# Fitting a nanobody to a hydrophobic patch on a methyltransferase

A phenylalanine juts from a helix of methylated-DNA--[protein]-cysteine S-methyltransferase, its ring flanked by leucines and valines, with lysines around the rim. This patch is the target of the nanobody examined here. All structures and binding effects below are computed, and none has been measured.

Target sequence: MTKKTEFEKAVLVATFKIPKGKVSTYKKIAEKIGRPRAYRAVGNALHKNPLAPVVPCHRVVKSDGGFGGERRGAESRRSLLEKEGIPTENGRVTISEDIVV

Starting nanobody: QVQLVESGGGMVQPGGSLRLSCAASGFTISGNFLSWVRRAPGKGPEWVSTIPDDDDATSYADSVKGRFTISRDNAKNTLYLQMNSLKPEDTALYYCTAYVFAPDAGYDPGKLYWGQGTQVTVSS

This is the structural model for those sequences.
């Protein structure tokens, strides 16, 4: 398994572990996998995620609660999070210690 | 030539139990995401459970949590689903799936493979 394959696997495993009703951030995922500066590469790996929503990439947001990626995909991810009970305001997740893992 | 072959389905009364098996060939299941997905009559596919890697992290759909247990035996290259307290609503064709990480993930992510499915019928 190559370094890039190990990175993709680590991102998907860490994302899989985000429970319903919680979110994480690209930065926190990067930190959890031991690559704290690789948050853009985390975003790229999650963009390629063929296992959504089983690997719940919709639960990964920007540090300010914003959604990455294309507008239509962002709206779909926001809708999924709202159904899971995540508070949103002005198109952003309302970040708090209660919901961020 | 990745192949997934499910077995262990059958007819059972409500409250009964079944254990499904998924024999994998053409790859090792160790280190890969493995899932069960089911399709009930007249419905689209419903995710049931995933075991993502060799650690103990597992996840279940709310509808089966507490009743179903996913597990793997890496030595036998086989995935399992223990189904207890079966309900008529569990009647479905059950598929094994595997997300197999590519040897060179630089340009391509892993690939998702499906078995042919095994029928589970729960009726009184």
């Amino acid at each position: 398994m190559t370094k890039k394959t190990e990175f993709e696997k680590a991102v998907l495993v860490a994302t899989f572990k985000i429970p319903k009703g919680k979110v994480s951030t690209y930065k926190k995922i990067a930190e959890k996998i031991g690559r704290p500066r690789a948050y853009r590469a985390v975003g790229n790996a999650l963009h390629k995620n063929p296992l959504a929503p089983v690997v719940p990439c919709h639960r990964v947001v920007k540090s300010d609660g914003g959604f990455g990626g294309e507008r239509r995909g962002a709206e779909s991810r926001r809708s999924l999070l709202e159904k899971e009970g995540i508070p949103t305001e002005n198109g952003r997740v309302t970040i708090s210690e209660d919901i961020v893992v | 030539q990745v192949q997934l072959v499910e077995s262990g389905g059958g007819m059972v009364q409500p409250g009964g139990s079944l254990r499904l098996s998924c024999a994998a060939s053409g790859f090792t299941i160790s280190g890969n995401f493995l899932s069960w997905v089911r399709r009930a009559p007249g419905k689209g596919p419903e995710w049931v459970s995933t075991i993502p890697d060799d650690d103990d992290a597992t996840s279940y759909a709310d509808s089966v949590k507490g009743r179903f247990t996913i597990s793997r035996d890496n030595a036998k290259n086989t995935l399992y689903l223990q189904m207890n307290s079966l309900k008529p609503e569990d009647t479905a064709l059950y598929y094994c799936t595997a997300y197999v990480f590519a040897p060179d993930a630089g340009y391509d992510p892993g690939k998702l493979y499906w078995g042919q499915g095994t029928q589970v019928t729960v009726s009184s």

Residues are numbered sequentially along each chain, not by an antibody scheme. The nanobody meets the patch with its framework and all three binding loops, CDR1, CDR2 and CDR3. Each step makes one or two replacements in the running best, initially the starting design, and is compared with it.

## Phe101Arg

In CDR3, the binder's Phe101 lies against the target's Thr5, Lys9 and Leu12. What happens with arginine in its place?

Predicted affinity falls sharply, and no reliable binding pose emerges. A flexible, positive side chain is probably a poor substitute for a ring lying beside a leucine and a lysine.

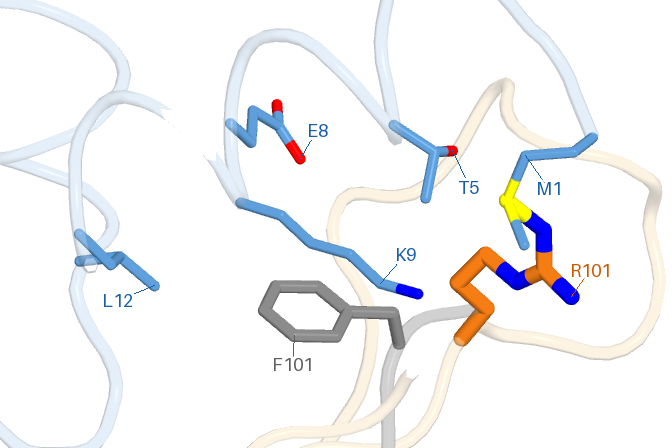
Phe101Arg, with the old side chain gray, the new one orange, and target residues including Thr5, Lys9 and Leu12 blue. The close-ups each come from a single predicted structure, whose polar contacts are dashed; the discussion ignores those that don't recur across predictions.

## Tyr99His

Tyr99, also in CDR3, rests on Pro50 and Leu51 in a target loop. How does histidine compare?

It scores below the running best, and its placement is uncertain. The smaller, more polar ring may cover these nonpolar residues less well.

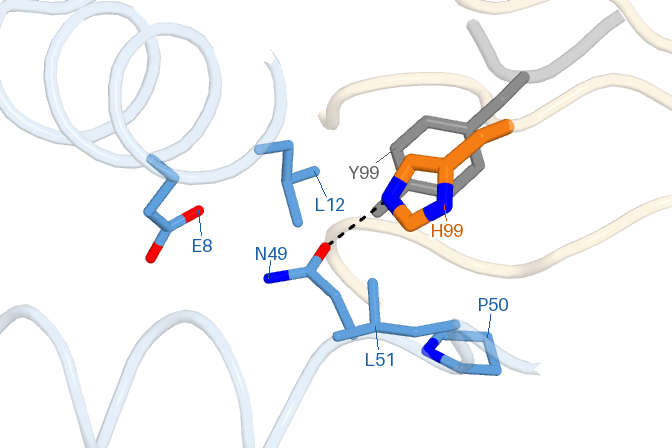
Tyr99His near target residues Asn49, Pro50 and Leu51.

## Phe101Leu

Leucine keeps the hydrophobic character of the binder's Phe101 without the ring. How does it fare against the target's Thr5, Lys9 and Leu12?

The variant is predicted to bind much more weakly and has no dependable pose. Hydrophobicity alone seems insufficient, so the ring's size or flat face may matter.

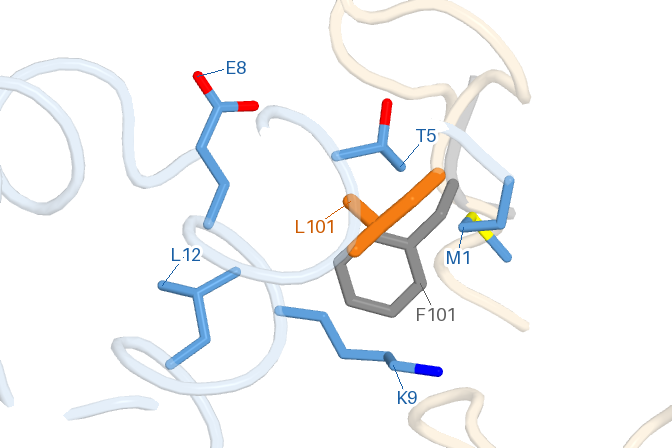
Phe101Leu beside the target's Thr5, Lys9 and Leu12.

## Leu112Asp

Leu112, late in CDR3, only grazes the target's Leu51. What does a negatively charged aspartate do here?

Predicted affinity rises, and Leu112Asp joins the running best. Asp112 makes no lasting contact with the target, so contacts do not explain the gain. A charged group may simply suit a position at the edge of the interface.

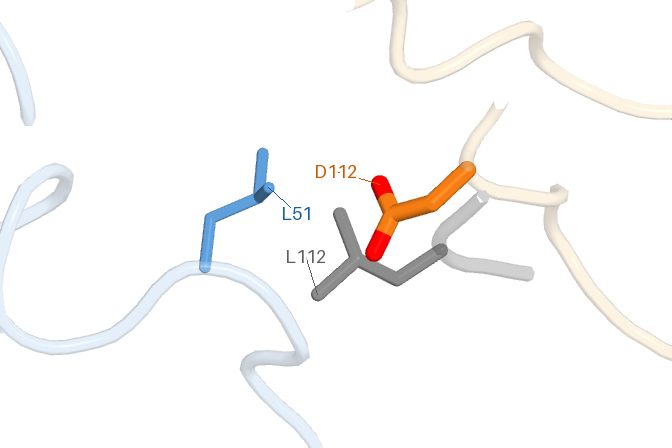
Leu112Asp with the target's Leu51.

## Ala57Phe

In the running best, Ala57 of CDR2 sits against the target's Phe16 and Lys17. What if its methyl group gains a phenyl ring?

The design comes out far behind in the prediction. No clear pose is found, but the added bulk plausibly disturbs the close approach of CDR2 to the helix.

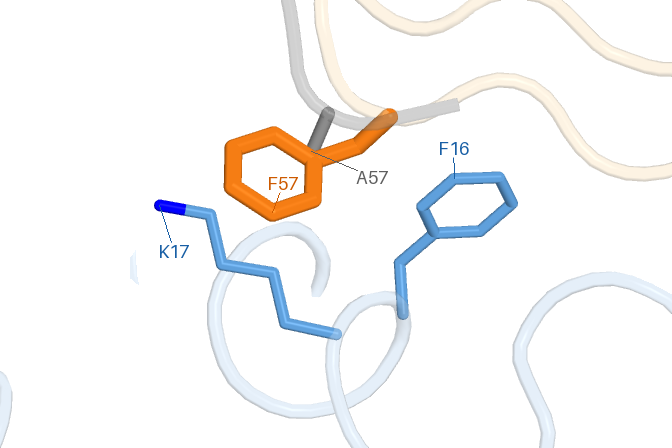
Ala57Phe next to target residues Phe16 and Lys17.

## Thr50Gly

Thr50 in CDR2 touches both Phe16 and Val54 of the target. What follows when glycine removes its side chain?

This replacement is expected to hurt badly, and it leaves the complex poorly defined. Glycine probably gives up the packing between those target residues and may also loosen the binder's backbone.

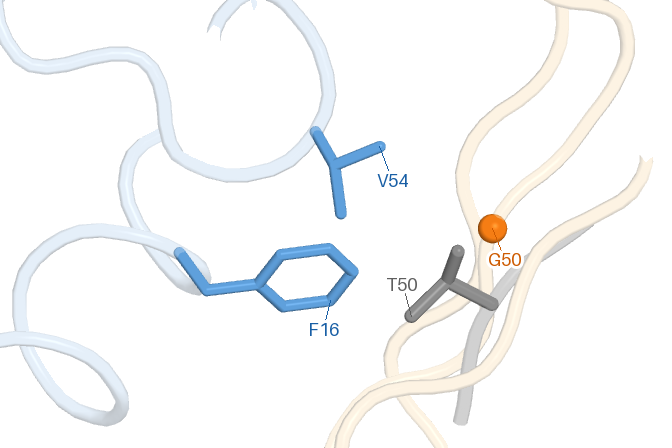
Thr50Gly with the target's Phe16 and Val54.

## Phe33Val/Gly106Gln

Phe33 in CDR1 nestles among the target's Leu12, Val13, Phe16, Leu51 and Val55, while Gly106 in CDR3 brushes the target's Lys4. How do valine and glutamine perform in their places?

The pair scores far below the running best, without a trustworthy pose. Valine is likely too short to span the hydrophobic cluster, though glutamine's share cannot be separated.

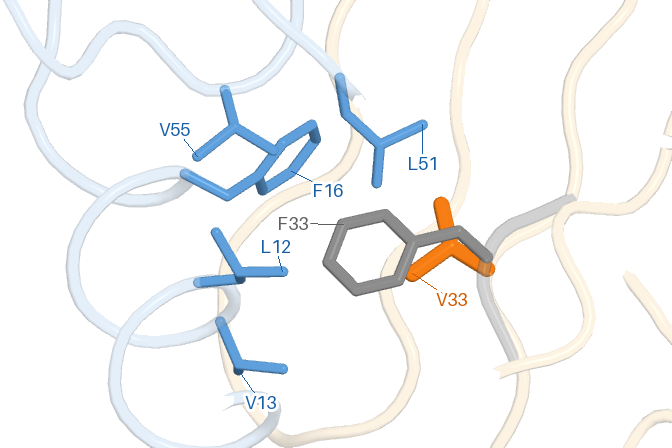
Phe33Val laid onto the earlier design's pose, among target residues Leu12, Val13, Phe16, Leu51 and Val55.

## Thr50Arg/Ser59Asn

The CDR2 residues Thr50 and Ser59 both lean on the target's Phe16, and Thr50 also reaches Val54. What comes of arginine and asparagine here?

Predicted binding is much weaker, and the nanobody cannot be placed with confidence. A long, charged arginine could crowd this nonpolar spot, but either replacement may contribute.

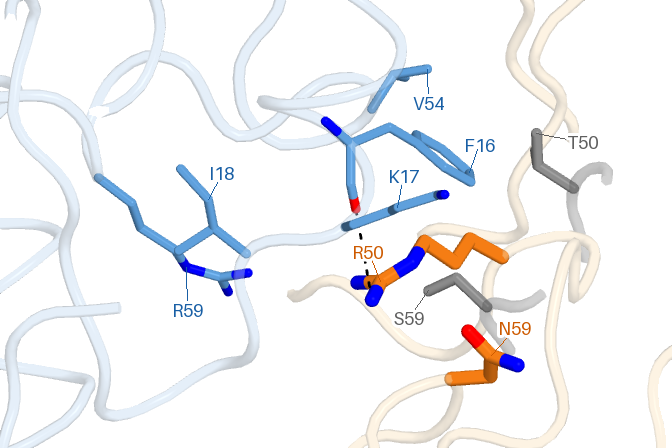
Thr50Arg/Ser59Asn near the target's Phe16, Lys17 and Val54.

## Asp53Tyr/Ala57Phe

In the running best, Asp53 of CDR2 just skims the target's Val13, and Ala57 meets Phe16 and Lys17. What if both binder positions become aromatic?

Predicted affinity drops steeply. Tyr53 lies against the target's Lys9 and Val13 and hydrogen-bonds to the Lys9 backbone, while Phe57 contacts Phe16 and Lys17. These reasonable-looking contacts do not explain the loss. Ala57Phe is a likely contributor, given its result alone.

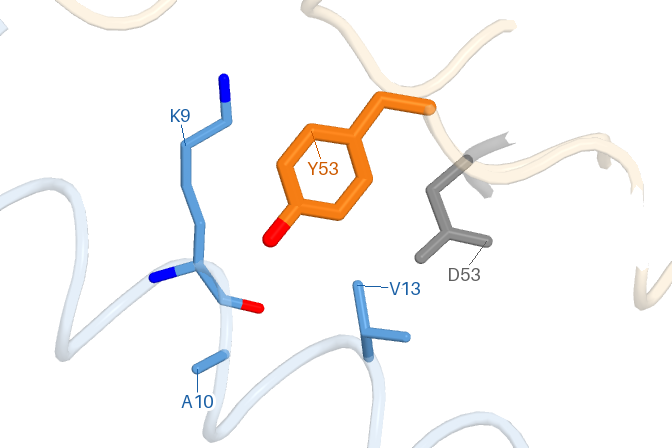
Asp53Tyr beside target residues Lys9, Ala10 and Val13.

## Asp104Gly

Asp104 in CDR3 makes glancing contact with the target's Thr2 and Thr5. Does trimming it to glycine change anything?

The prediction is essentially level, so the running best keeps aspartate. Gly104 still brushes Thr2, and the acidic side chain appears to contribute little.

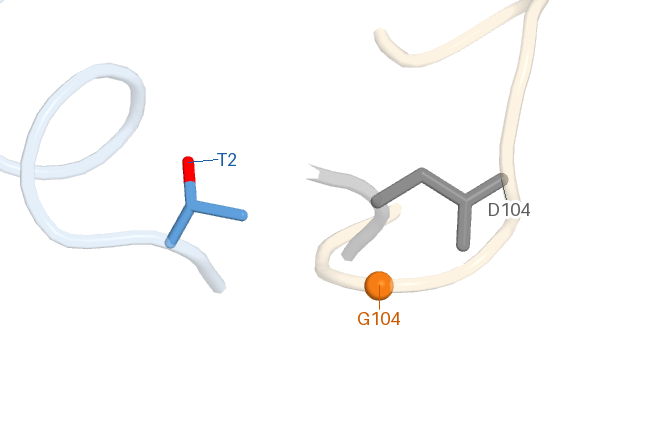
Asp104Gly with the target's Thr2.

## Phe101Leu/Gly106Ala

The binder's Phe101 now covers the target's Met1 as well as Thr5, Lys9 and Leu12, and Gly106 lightly touches Lys4. How does CDR3 respond to leucine and alanine together?

The variant comes out far behind in the prediction, with no settled pose. This echoes Phe101Leu alone, suggesting that alanine does not make up for the missing ring.

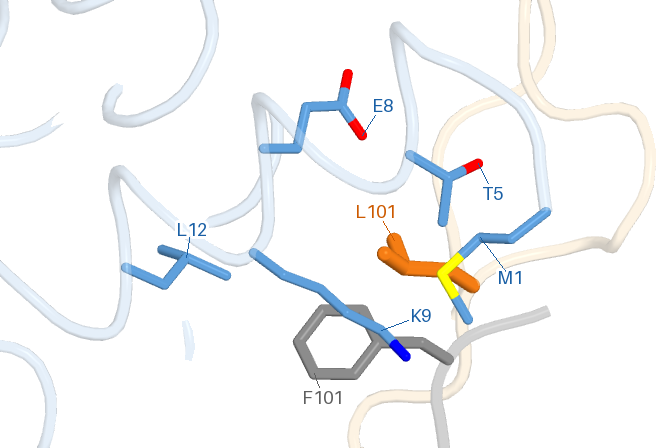
Phe101Leu with target residues Met1, Thr5, Lys9 and Leu12.

## Pro52Ile/Ala105Pro

Pro52 in CDR2 rests against the target's Phe16, and Ala105 in CDR3 grazes its Thr2. What happens when one loop trades proline for isoleucine and the other gains a proline?

The design is predicted to bind much more tightly, and both replacements enter the running best alongside Asp112. Ile52 keeps the contact with Phe16, while Pro105 has no persistent target partner. Isoleucine may fit the ring more snugly, and proline may stiffen CDR3 in a useful shape. Neither is tested alone, so the credit belongs to the pair.

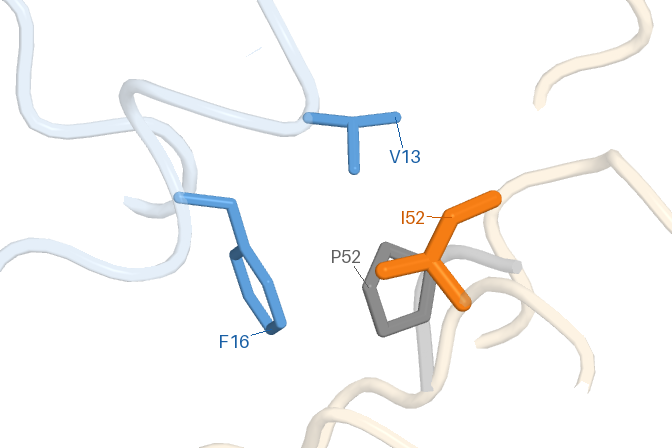
Pro52Ile beside the target's Val13 and Phe16.

## Tyr99Asn/Phe101Gly

The binder's Tyr99 covers the target's Pro50 and Leu51, and Phe101 covers Thr5, Lys9 and Leu12. What is the effect of asparagine and glycine at these CDR3 positions?

Together they are expected to hurt severely. The pose is unresolved, probably because CDR3 loses packing against both the target loop and the helix.

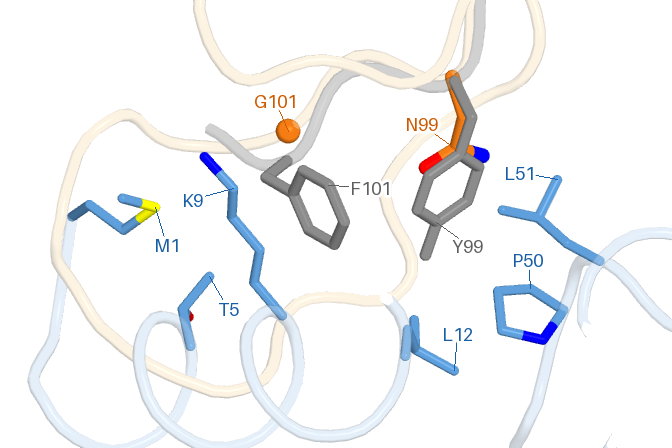
Tyr99Asn/Phe101Gly laid onto the earlier design's pose, with target residues Thr5, Lys9, Leu12, Pro50 and Leu51.

## Ile52Val/Ala57Pro

Ile52 and Ala57 of CDR2 both touch the target's Phe16, with Ala57 also against Lys17. How do a shorter valine and a rigid proline compare?

They score far below the running best. Val52 and Pro57 keep the same target partners, so the contacts offer no explanation. Valine may pack less fully, proline may strain the loop, or both.

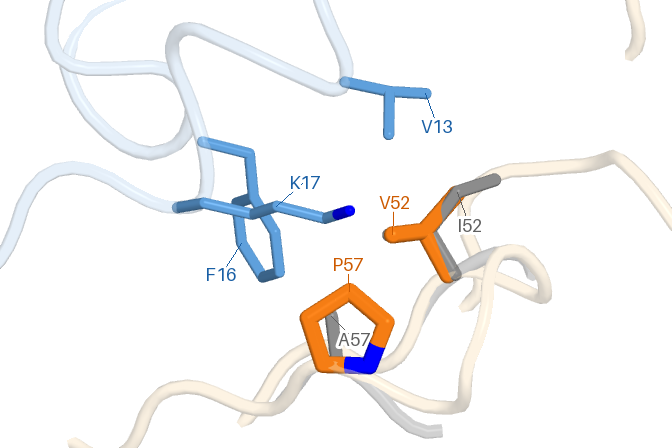
Ile52Val/Ala57Pro near the target's Val13, Phe16 and Lys17.

## Phe33Leu

The ring of the binder's Phe33 reaches the target's Leu12, Val13 and Phe16 on the helix, and Leu51 and Val55 in the loop. What does leucine do in this space?

Predicted affinity falls a long way. The nanobody shifts, and Leu33 keeps only faint contact with Leu51 and Val55. The smaller side chain apparently cannot bridge helix and loop.

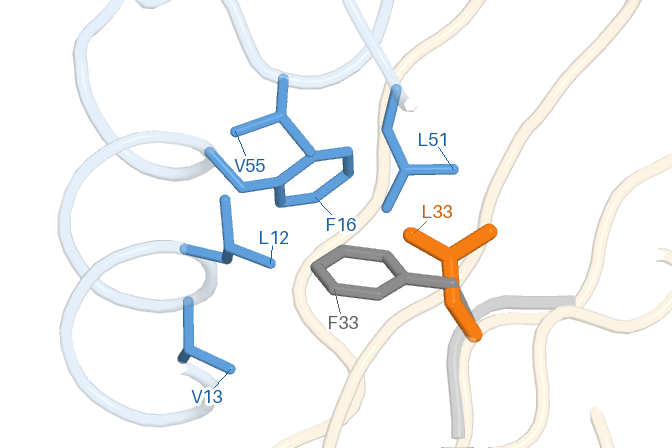
Phe33Leu among target residues Leu12, Val13, Phe16, Leu51 and Val55.

## Phe33Val/Phe101Gln

The binder's Phe33 sits in that same hydrophobic cluster, while Phe101 lies along the target's Thr5, Lys9 and Leu12. What if they become valine and glutamine?

The variant is predicted to bind far more weakly and finds no convincing pose. Lost aromatic packing is the likely cause, though this step cannot apportion it between the positions.

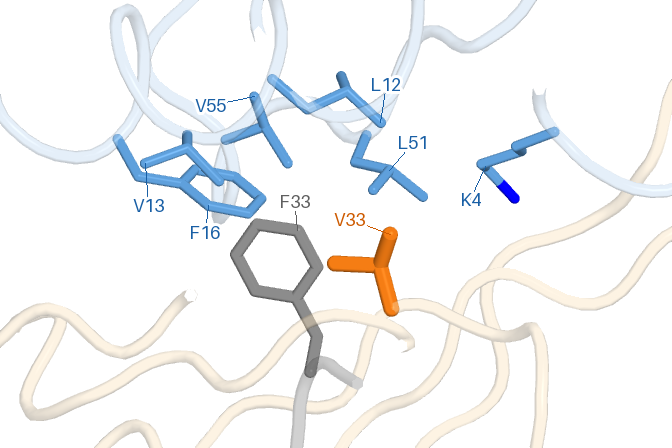
Phe33Val with target residues including Leu12, Phe16, Leu51 and Val55.

## Phe33Met

Methionine is longer and more flexible than leucine. How does it serve in place of the binder's Phe33, amid the target's Leu12, Val13, Phe16, Leu51 and Val55?

It comes out far behind in the prediction, and its pose remains uncertain. Together with the leucine result, this suggests that the cluster prefers a broad, rigid ring to a nonpolar chain.

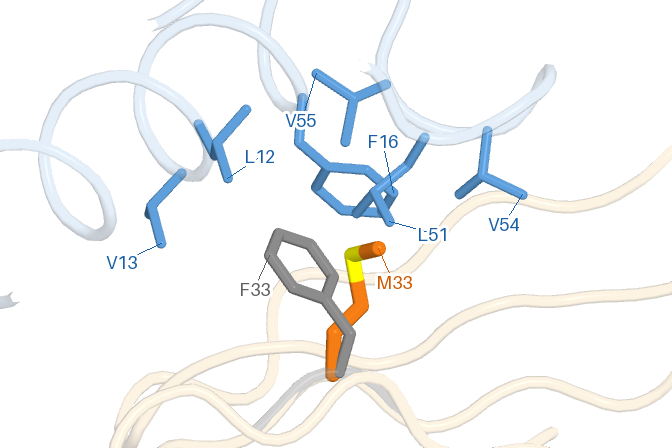
Phe33Met among target residues including Leu12, Val13, Phe16, Leu51 and Val55.

## What this target wants from a binder

The overall best design carries Pro52Ile/Ala105Pro/Leu112Asp. It scores far above the start, and its interface is predicted with confidence.

Final sequence: QVQLVESGGGMVQPGGSLRLSCAASGFTISGNFLSWVRRAPGKGPEWVSTIIDDDDATSYADSVKGRFTISRDNAKNTLYLQMNSLKPEDTALYYCTAYVFAPDPGYDPGKDYWGQGTQVTVSS

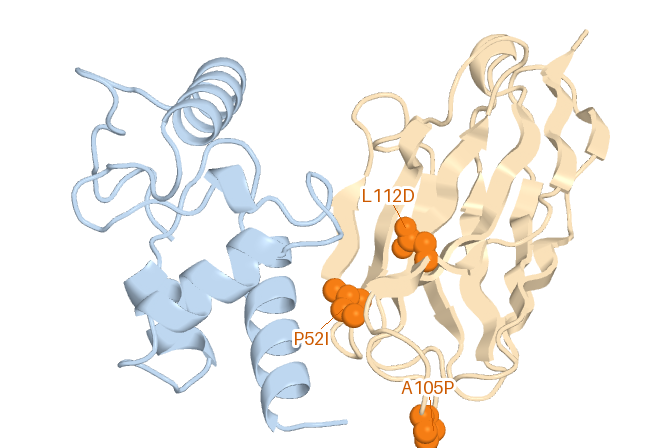
The final complex, with the target pale blue, the binder pale orange, and the side chains from Pro52Ile/Ala105Pro/Leu112Asp as orange spheres.

The predictions favor an aromatic core on the binder. Phe33 bridges the target's helix and loop, Phe101 lies along Thr5, Lys9 and Leu12, and Tyr99 covers Pro50 and Leu51. Every variant that replaces one of these rings scores lower, even when the substitute is hydrophobic.

Around the target's Phe16, they favor small to medium uncharged side chains in CDR2: Thr50, Ile52, Ala57 and Ser59. Removing the side chain at position 50 or adding a phenyl ring at 57 is best avoided. Arginine at 50 and proline at 57 also look risky, although each appears only in a pair.

The modelled interface also includes contacts that no step tests. The binder's Trp47 meets Val54, Ala102 meets Met1, Gly31 makes a backbone hydrogen bond to Lys9, and Asp62 forms a salt bridge with Lys20.

The predicted gains come from aspartate at the peripheral position 112, and from isoleucine at 52 together with proline at 105. Overall, the predictions favor keeping the aromatic core intact and adjusting the residues around it.